Engineer: The target is nitrogen regulation protein C from Marinilabiliaceae: MELPDKKIQVGIVARQFLYRLGIKTILSVIGIEPEIKEFSGTRQLKSFLMGNSCLDYALLSEDVFDKDAAIGIHELKSCCPTIKLMVIGKAIIPNCPCNKFILHADNQKEVLDKLQEFFFESDDDDKPEEQSAILSEREIDVLKNVALGFSNKQIADNLFISVNTVITHRKNITEKLGIKTIAGLTVYAIMNEIIYPDDVKF

The starting binder is: PFWRRFLFFPGNPSFFLAFFDRAIRRFIKKNGDDDDGDDDDVEKLMELYEMAQYAIIFLRRGGSKKKKKAEKLLEKIAEKLERLLA

A model of the two together, with the target as the first chain:
Amino acid sequence: MELPDKKIQVGIVARQFLYRLGIKTILSVIGIEPEIKEFSGTRQLKSFLMGNSCLDYALLSEDVFDKDAAIGIHELKSCCPTIKLMVIGKAIIPNCPCNKFILHADNQKEVLDKLQEFFFESDDDDKPEEQSAILSEREIDVLKNVALGFSNKQIADNLFISVNTVITHRKNITEKLGIKTIAGLTVYAIMNEIIYPDDVKF
Amino acid sequence: PFWRRFLFFPGNPSFFLAFFDRAIRRFIKKNGDDDDGDDDDVEKLMELYEMAQYAIIFLRRGGSKKKKKAEKLLEKIAEKLERLLA
Repeated sequence: MELPDKKIQVGIVARQFLYRLGIKTILSVIGIEPEIKEFSGTRQLKSFLMGNSCLDYALLSEDVFDKDAAIGIHELKSCCPTIKLMVIGKAIIPNCPCNKFILHADNQKEVLDKLQEFFFESDDDDKPEEQSAILSEREIDVLKNVALGFSNKQIADNLFISVNTVITHRKNITEKLGIKTIAGLTVYAIMNEIIYPDDVKF
Repeated sequence: PFWRRFLFFPGNPSFFLAFFDRAIRRFIKKNGDDDDGDDDDVEKLMELYEMAQYAIIFLRRGGSKKKKKAEKLLEKIAEKLERLLA
């Protein structure tokens, strides 16, 4: 148990200096005073964690991982089980053990909200709120219909929108989730209680 | 069923996937390229196998609620796979 004056230890992991500077600037806006450690890659972060140092949080750009960010995050959590990890990238990595994601497409409000949740709220667990924080309400409606097996025309009819709008929403869902197949989207929807297994056509 | 051992104590999801991967590959060799009905069946088998891969990620990494859901989903997937492979 540390004294009240101990600063939160935050790692910033990104290849480019300007990217790390941007993350530091955003952290100053949300009203925390962290002690920041910067790393150019996950190898340097892993060495730091194994060397008896501790971090409370780390924010990682997805491009610091060689091939599979989910494996890289798992390795980091094995080194420091109490660390909370946020990944910043183009899409959600399915079943990644990280605590939060920020997407490149997120607007300023979404970024600040996600950072507030990351630093000031409880640990990531299997609560339904994950889907509402990542996908818009309309995207959830479209995902539900995709997972139930409806065609784009049927989805358009069900949601009272154009077929072109459905296609746009499906593209955005794919980009945000990093899941390109109906099979993956269906499992995602089941696990996040958007639909139930009994509703799925097998 | 034989595949149930791979999901339940002491469970090994990698063996679940390997079992069905081999069974699907054998099915494809036996029935490939000479039947339209087999193309629909192969497509469905591949879909179910992919769903299993995603569900196993939740089995390995989810909280207890998501692990239970993943187990139930994998049972349904396995039952359907068996019916199609029969």

Where does it sit?

Analyst: Binder helices 3 and 4 cover a largely hydrophobic patch formed by the target's Ala183, Val187, Ile190, Met191 and Phe202, with polar contacts to Thr181, Glu193 and Asp198 around it. All structures and binding changes here are computed, reflecting how a model rates each predicted interface, and none is measured. Each variant is compared with the reference, the best design so far.

Engineer: What happens with K44D and I57V, both in helix 3?

Analyst: Predicted binding is weaker, and the variant has no reliable placement. Binder Lys44 originally lies against the target's Phe202, while Ile57 has no consistent contact. A short, acidic aspartate may replace that lysine poorly, but the two mutations can't be separated.

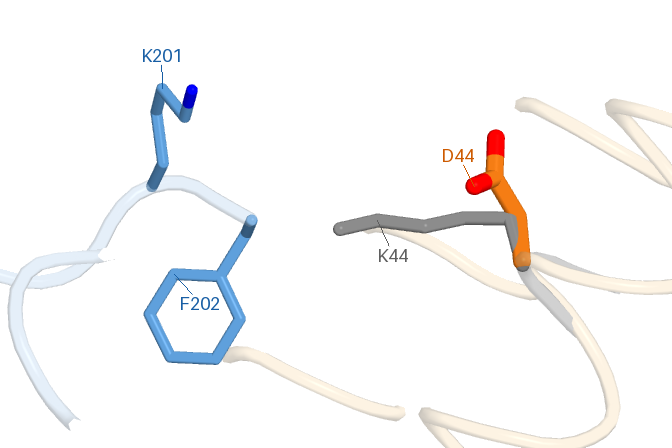
K44D near target Lys201 and Phe202, with the old side chain gray, the new one orange and target residues blue. In every panel, a dashed line is a polar contact in that particular model; the description keeps to bonds found in a majority of the models.

Engineer: And F15E in helix 2, with F58Y and R61Y in helix 3?

Analyst: The combination is predicted to be beneficial and becomes the reference. The binder shifts, yet Tyr58 rests on the target's Val187 and Met191 just as phenylalanine does. Positions 15 and 61 make no lasting target contact before or after, so the contacts don't explain the gain.

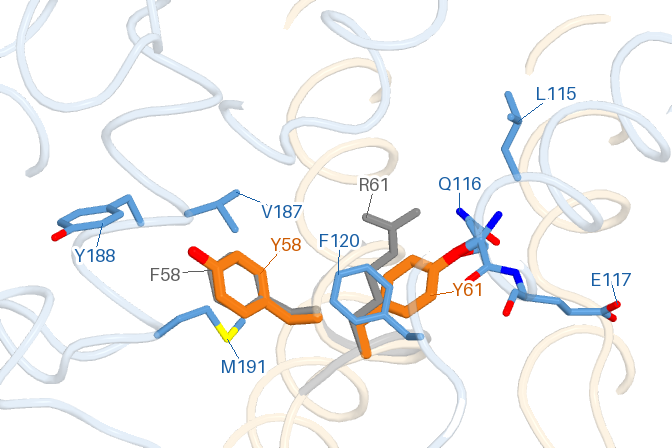
F58Y and R61Y, with target residues including Phe120, Val187, Tyr188 and Met191.

Engineer: How does the loop mutation N12W fare?

Analyst: It gives weaker predicted binding. Neither asparagine nor tryptophan engages the target there, but the pose moves and binder Leu73 loses the target's Met191. Any effect of the bulky ring is probably indirect.

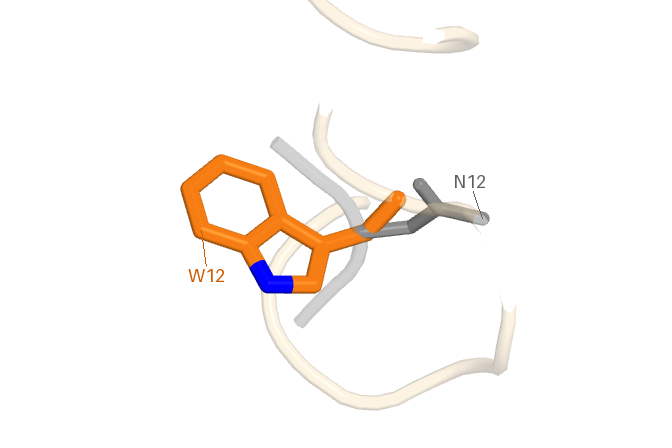
N12W, with no target residue close enough to draw.

Engineer: What about L48A and M51K in helix 3, plus K69R in helix 4?

Analyst: Predicted binding is far weaker, with no dependable pose. In the reference, binder Leu48 touches the target's Phe202, Met51 covers Ala183, Val187 and Phe202, and Lys69 forms a salt bridge with Glu193. Arginine keeps the positive charge, so shrinking Leu48 and putting a charge on the hydrophobic patch are likelier causes, though neither is isolated.

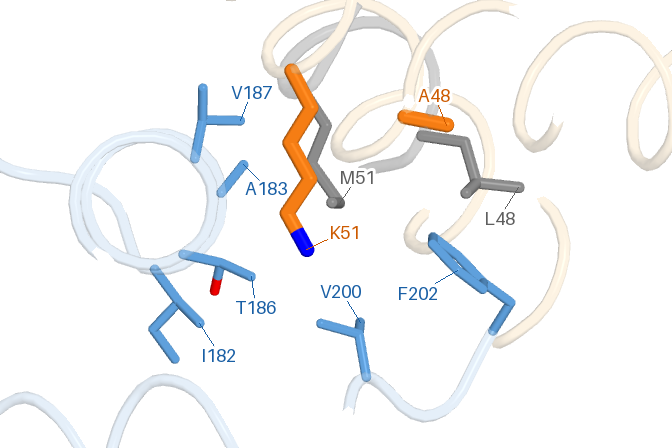
M51K and L48A, with target residues including Ala183, Val187 and Phe202.

Engineer: Take E50L and Y61F in helix 3, with K65I in helix 4.

Analyst: Together they are predicted to be deleterious. Binder Leu50 retains contact with the target's Ala183 but cannot make the glutamate's hydrogen bond to Thr181. Ile65 gives up the lysine's salt bridge to Glu193. Phe61 finds target His74 in the shifted pose, which apparently doesn't make up for those polar losses.

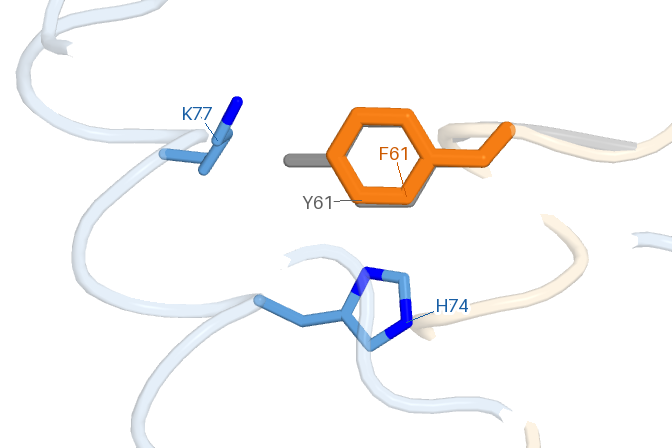
Y61F beside target His74 and Lys77.

Engineer: What does K44R do in helix 3?

Analyst: It is predicted to be neutral, so the reference stands. Binder Lys44 has no stable contact in this reference, whereas arginine reaches the target's Phe202 and hydrogen-bonds to its backbone as the pose adjusts. An added contact need not improve the interface overall.

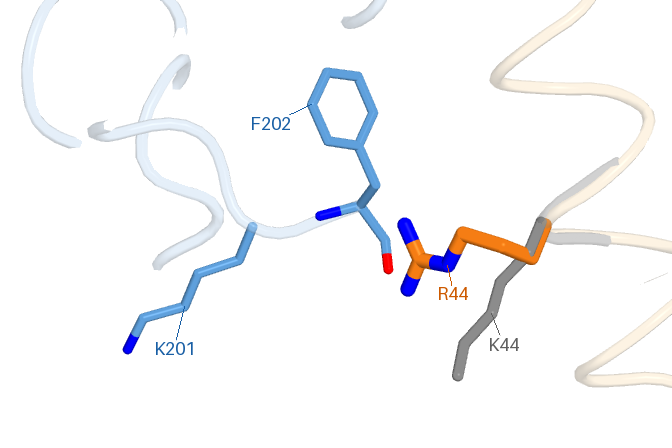
K44R near target Lys201 and Phe202.

Engineer: And A55R, further along that helix?

Analyst: This mutation is predicted to be strongly deleterious, leaving the binder's position uncertain. Binder Ala55 only grazes the target's Val187. That probably marks a tight, nonpolar spot with no room for a long, charged side chain.

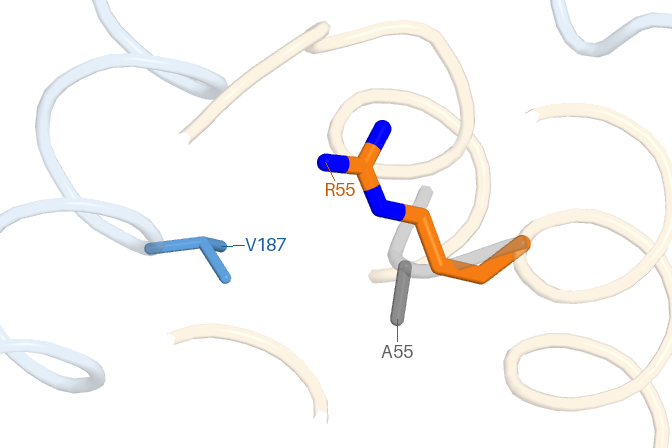
A55R beside target Val187.

Engineer: What comes of E15L in helix 2?

Analyst: Predicted binding is weaker. The pose changes, although neither residue holds a target contact. Glutamate is favored over leucine at binder position 15, for reasons the contacts don't reveal.

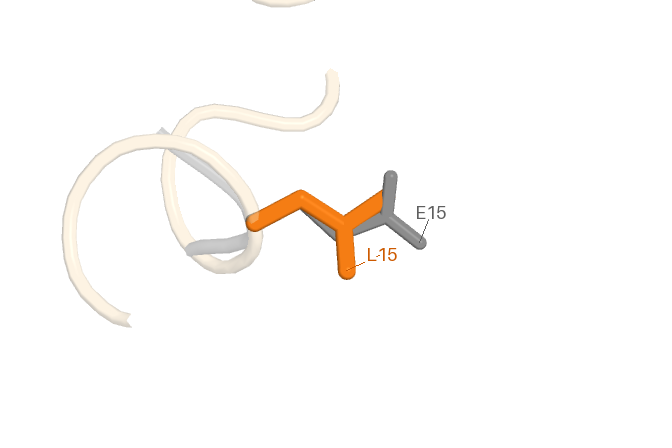
E15L, with no target residue within drawing range.

Engineer: How about R60V in helix 3 with L73M in helix 4?

Analyst: The pair makes predicted binding much weaker, and no trustworthy pose emerges. Binder Arg60 has no regular target partner, but Leu73 nestles among the target's Val187, Ile190, Met191 and Phe202. Flexible methionine may fill that space less well than branched leucine, or valine may destabilize helix 3.

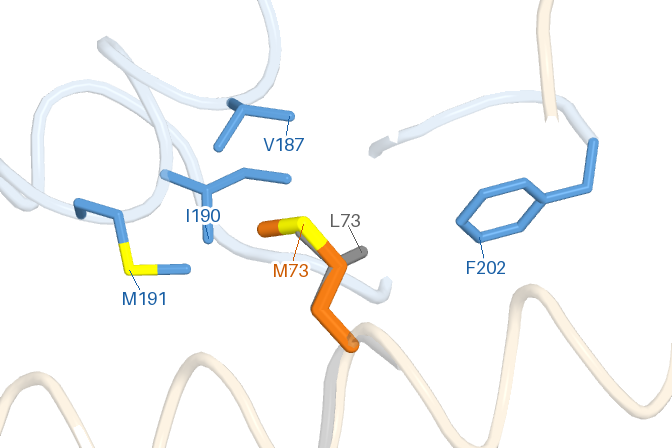
L73M among target Val187, Ile190, Met191 and Phe202.

Engineer: What is the result of E15D in helix 2 and Y58N in helix 3?

Analyst: They are predicted to be highly deleterious, and the model cannot settle on a placement. Binder Glu15 makes no steady contact, while Tyr58 covers the target's Val187 and Met191. Trading that ring for a small, polar asparagine is the more plausible cause, though aspartate may contribute.

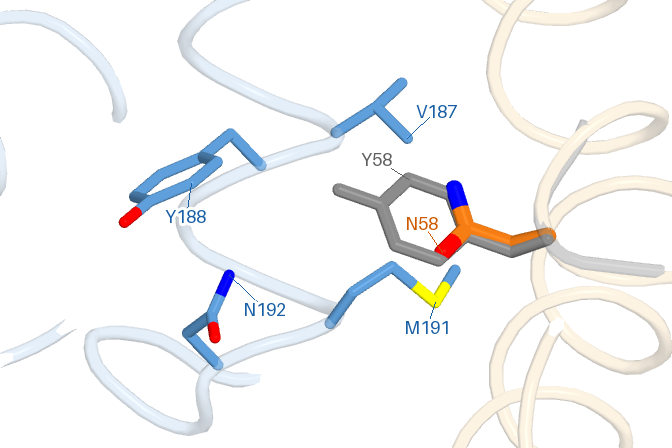
Y58N near target Val187, Tyr188, Met191 and Asn192.

Engineer: And E50Y in helix 3 together with K69Y in helix 4?

Analyst: Predicted binding is far weaker. Binder Tyr50 loses the glutamate's hydrogen bond to target Thr181 and merely brushes Ala183. Tyr69 meets the target's Ile190, Tyr196 and Pro197, but exchanges the Glu193 salt bridge for a hydrogen bond. As the binder moves, its Lys72 gains Pro197 and its Ile77 gains Phe202, while Leu73 leaves Met191. The new packing seems a poor substitute for the original polar pairings.

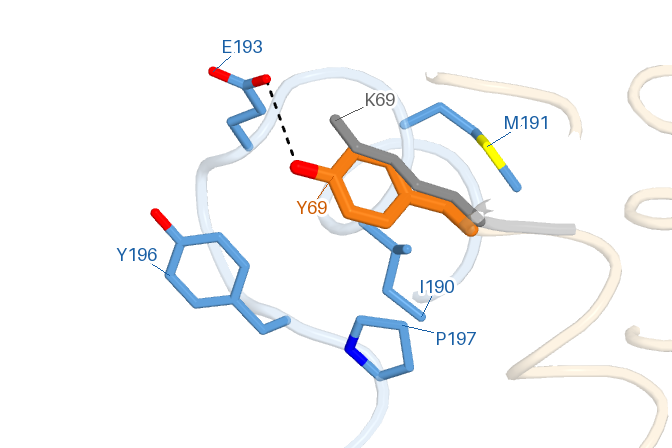
K69Y with target Ile190, Met191, Glu193, Tyr196 and Pro197.

Engineer: What about Y54W in helix 3 and K76W in helix 4?

Analyst: Predicted binding is stronger, making this the reference. Binder Trp54 keeps the tyrosine's contacts with target Ile179, Gly184 and Val187, adds Ala183 and hydrogen-bonds to Thr181. Trp76 stays on Pro197, reaches Phe202 and replaces the Asp198 salt bridge with a hydrogen bond. In the altered pose, binder Glu47 gains Phe202 and Lys80 loses it, while Leu73 trades Met191 and Phe202 for Pro197. Tryptophan's broad ring and hydrogen-bond donor plausibly suit these partly polar edges, though neither mutation earns the credit alone.

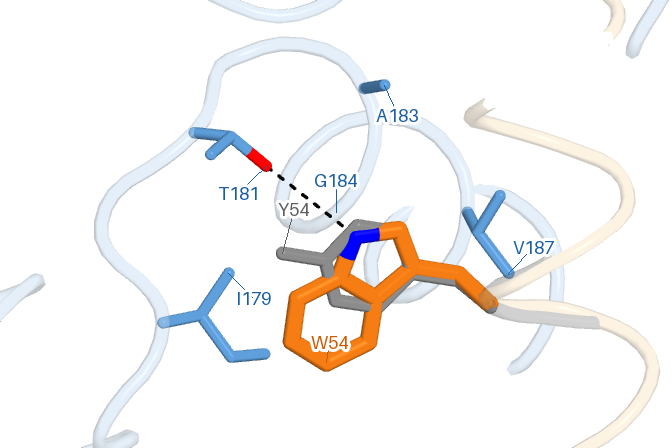
Y54W with target Ile179, Thr181, Ala183, Gly184 and Val187.

Engineer: How does E47F in helix 3 turn out?

Analyst: It is predicted to be beneficial and is carried forward. Binder Glu47 touches only the target's Phe202, whereas phenylalanine also lies against Ile182 and Ala183. An aromatic ring probably matches those nonpolar neighbors better than a carboxylate. With the accompanying shift, binder Ala70 and Leu73 pick up Met191, and Met51 releases Phe202.

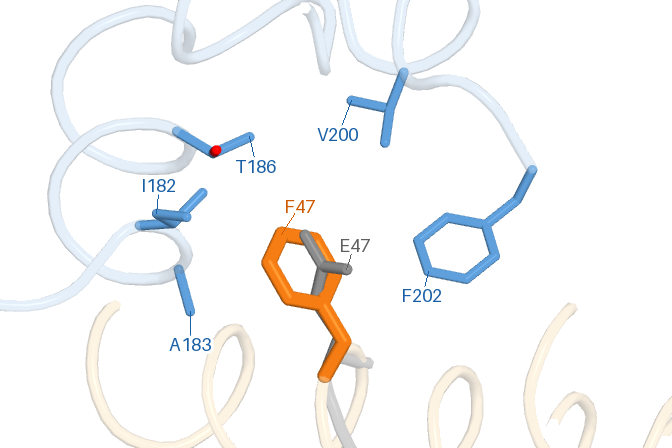
E47F with target residues including Ile182, Ala183 and Phe202.

Engineer: And next door, L48Y?

Analyst: Predicted binding is essentially unchanged, and leucine stays. Binder Leu48 sits against the target's Phe202, which tyrosine only skims, and Ala70 and Leu73 slip off Met191. The larger ring appears tolerated without adding useful packing.

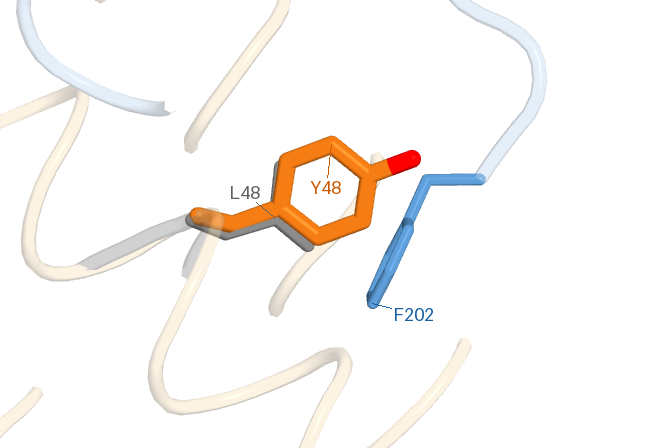
L48Y beside target Phe202.

Engineer: What does K66F do in helix 4?

Analyst: The variant is predicted to be deleterious. Binder Lys66 lightly touches the target's Met191 and Asn192, and phenylalanine settles more firmly on Met191. But the binder repositions, its Ala70 loses Met191, and its Glu50 loses Thr181, hydrogen bond included. The local gain seems to cost more elsewhere.

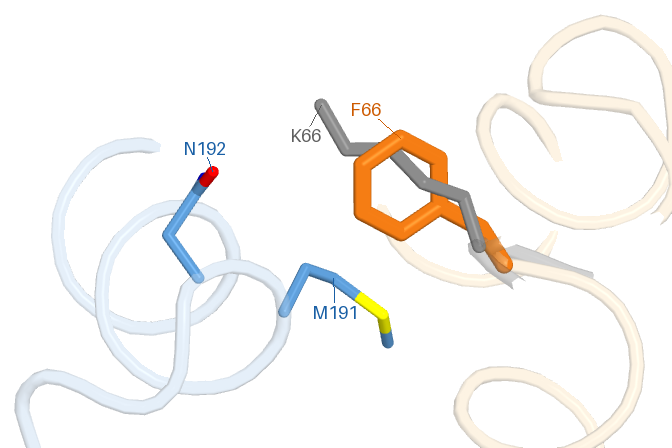
K66F near target Met191 and Asn192.

Engineer: Which design comes out best overall?

Analyst: The one carrying F15E, E47F, Y54W, F58Y, R61Y and K76W. Its predicted binding is far stronger than the starting binder's, and its interface is modelled with confidence. Its sequence is: PFWRRFLFFPGNPSEFLAFFDRAIRRFIKKNGDDDDGDDDDVEKLMFLYEMAQWAIIYLRYGGSKKKKKAEKLLEWIAEKLERLLA

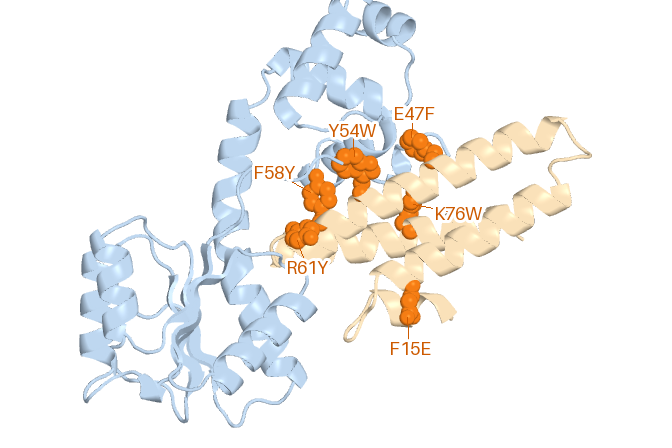
The final complex, with the target pale blue, the binder pale orange and side chains that differ from the start as orange spheres.

Engineer: So what does this target want from a binder?

Analyst: The predictions favor hydrophobic coverage from helices 3 and 4. Binder Phe47 and Leu48 meet the target's Phe202, with Phe47 extending to Ile182 and Ala183. Binder Met51, Tyr58 and Leu73 surround target Val187, and the latter two also cover Met191. Small Ala55 appears to leave room for that fit.

At the edges, they favor side chains that both pack and make polar contacts: binder Glu50 and Trp54 at target Thr181, Lys69 at Glu193, and Trp76 at Pro197 and Asp198. Away from the interface, glutamate is preferred to leucine at binder position 15.

They argue against a long, charged residue at position 55 and extra rings at 12 or 66. Less certainly, because those mutations come in combinations, they disfavor a charge at 51, shrinking 48 or 58, and replacing Glu50 or Leu73. New contacts seem worthwhile only when the rest of the interface still fits well.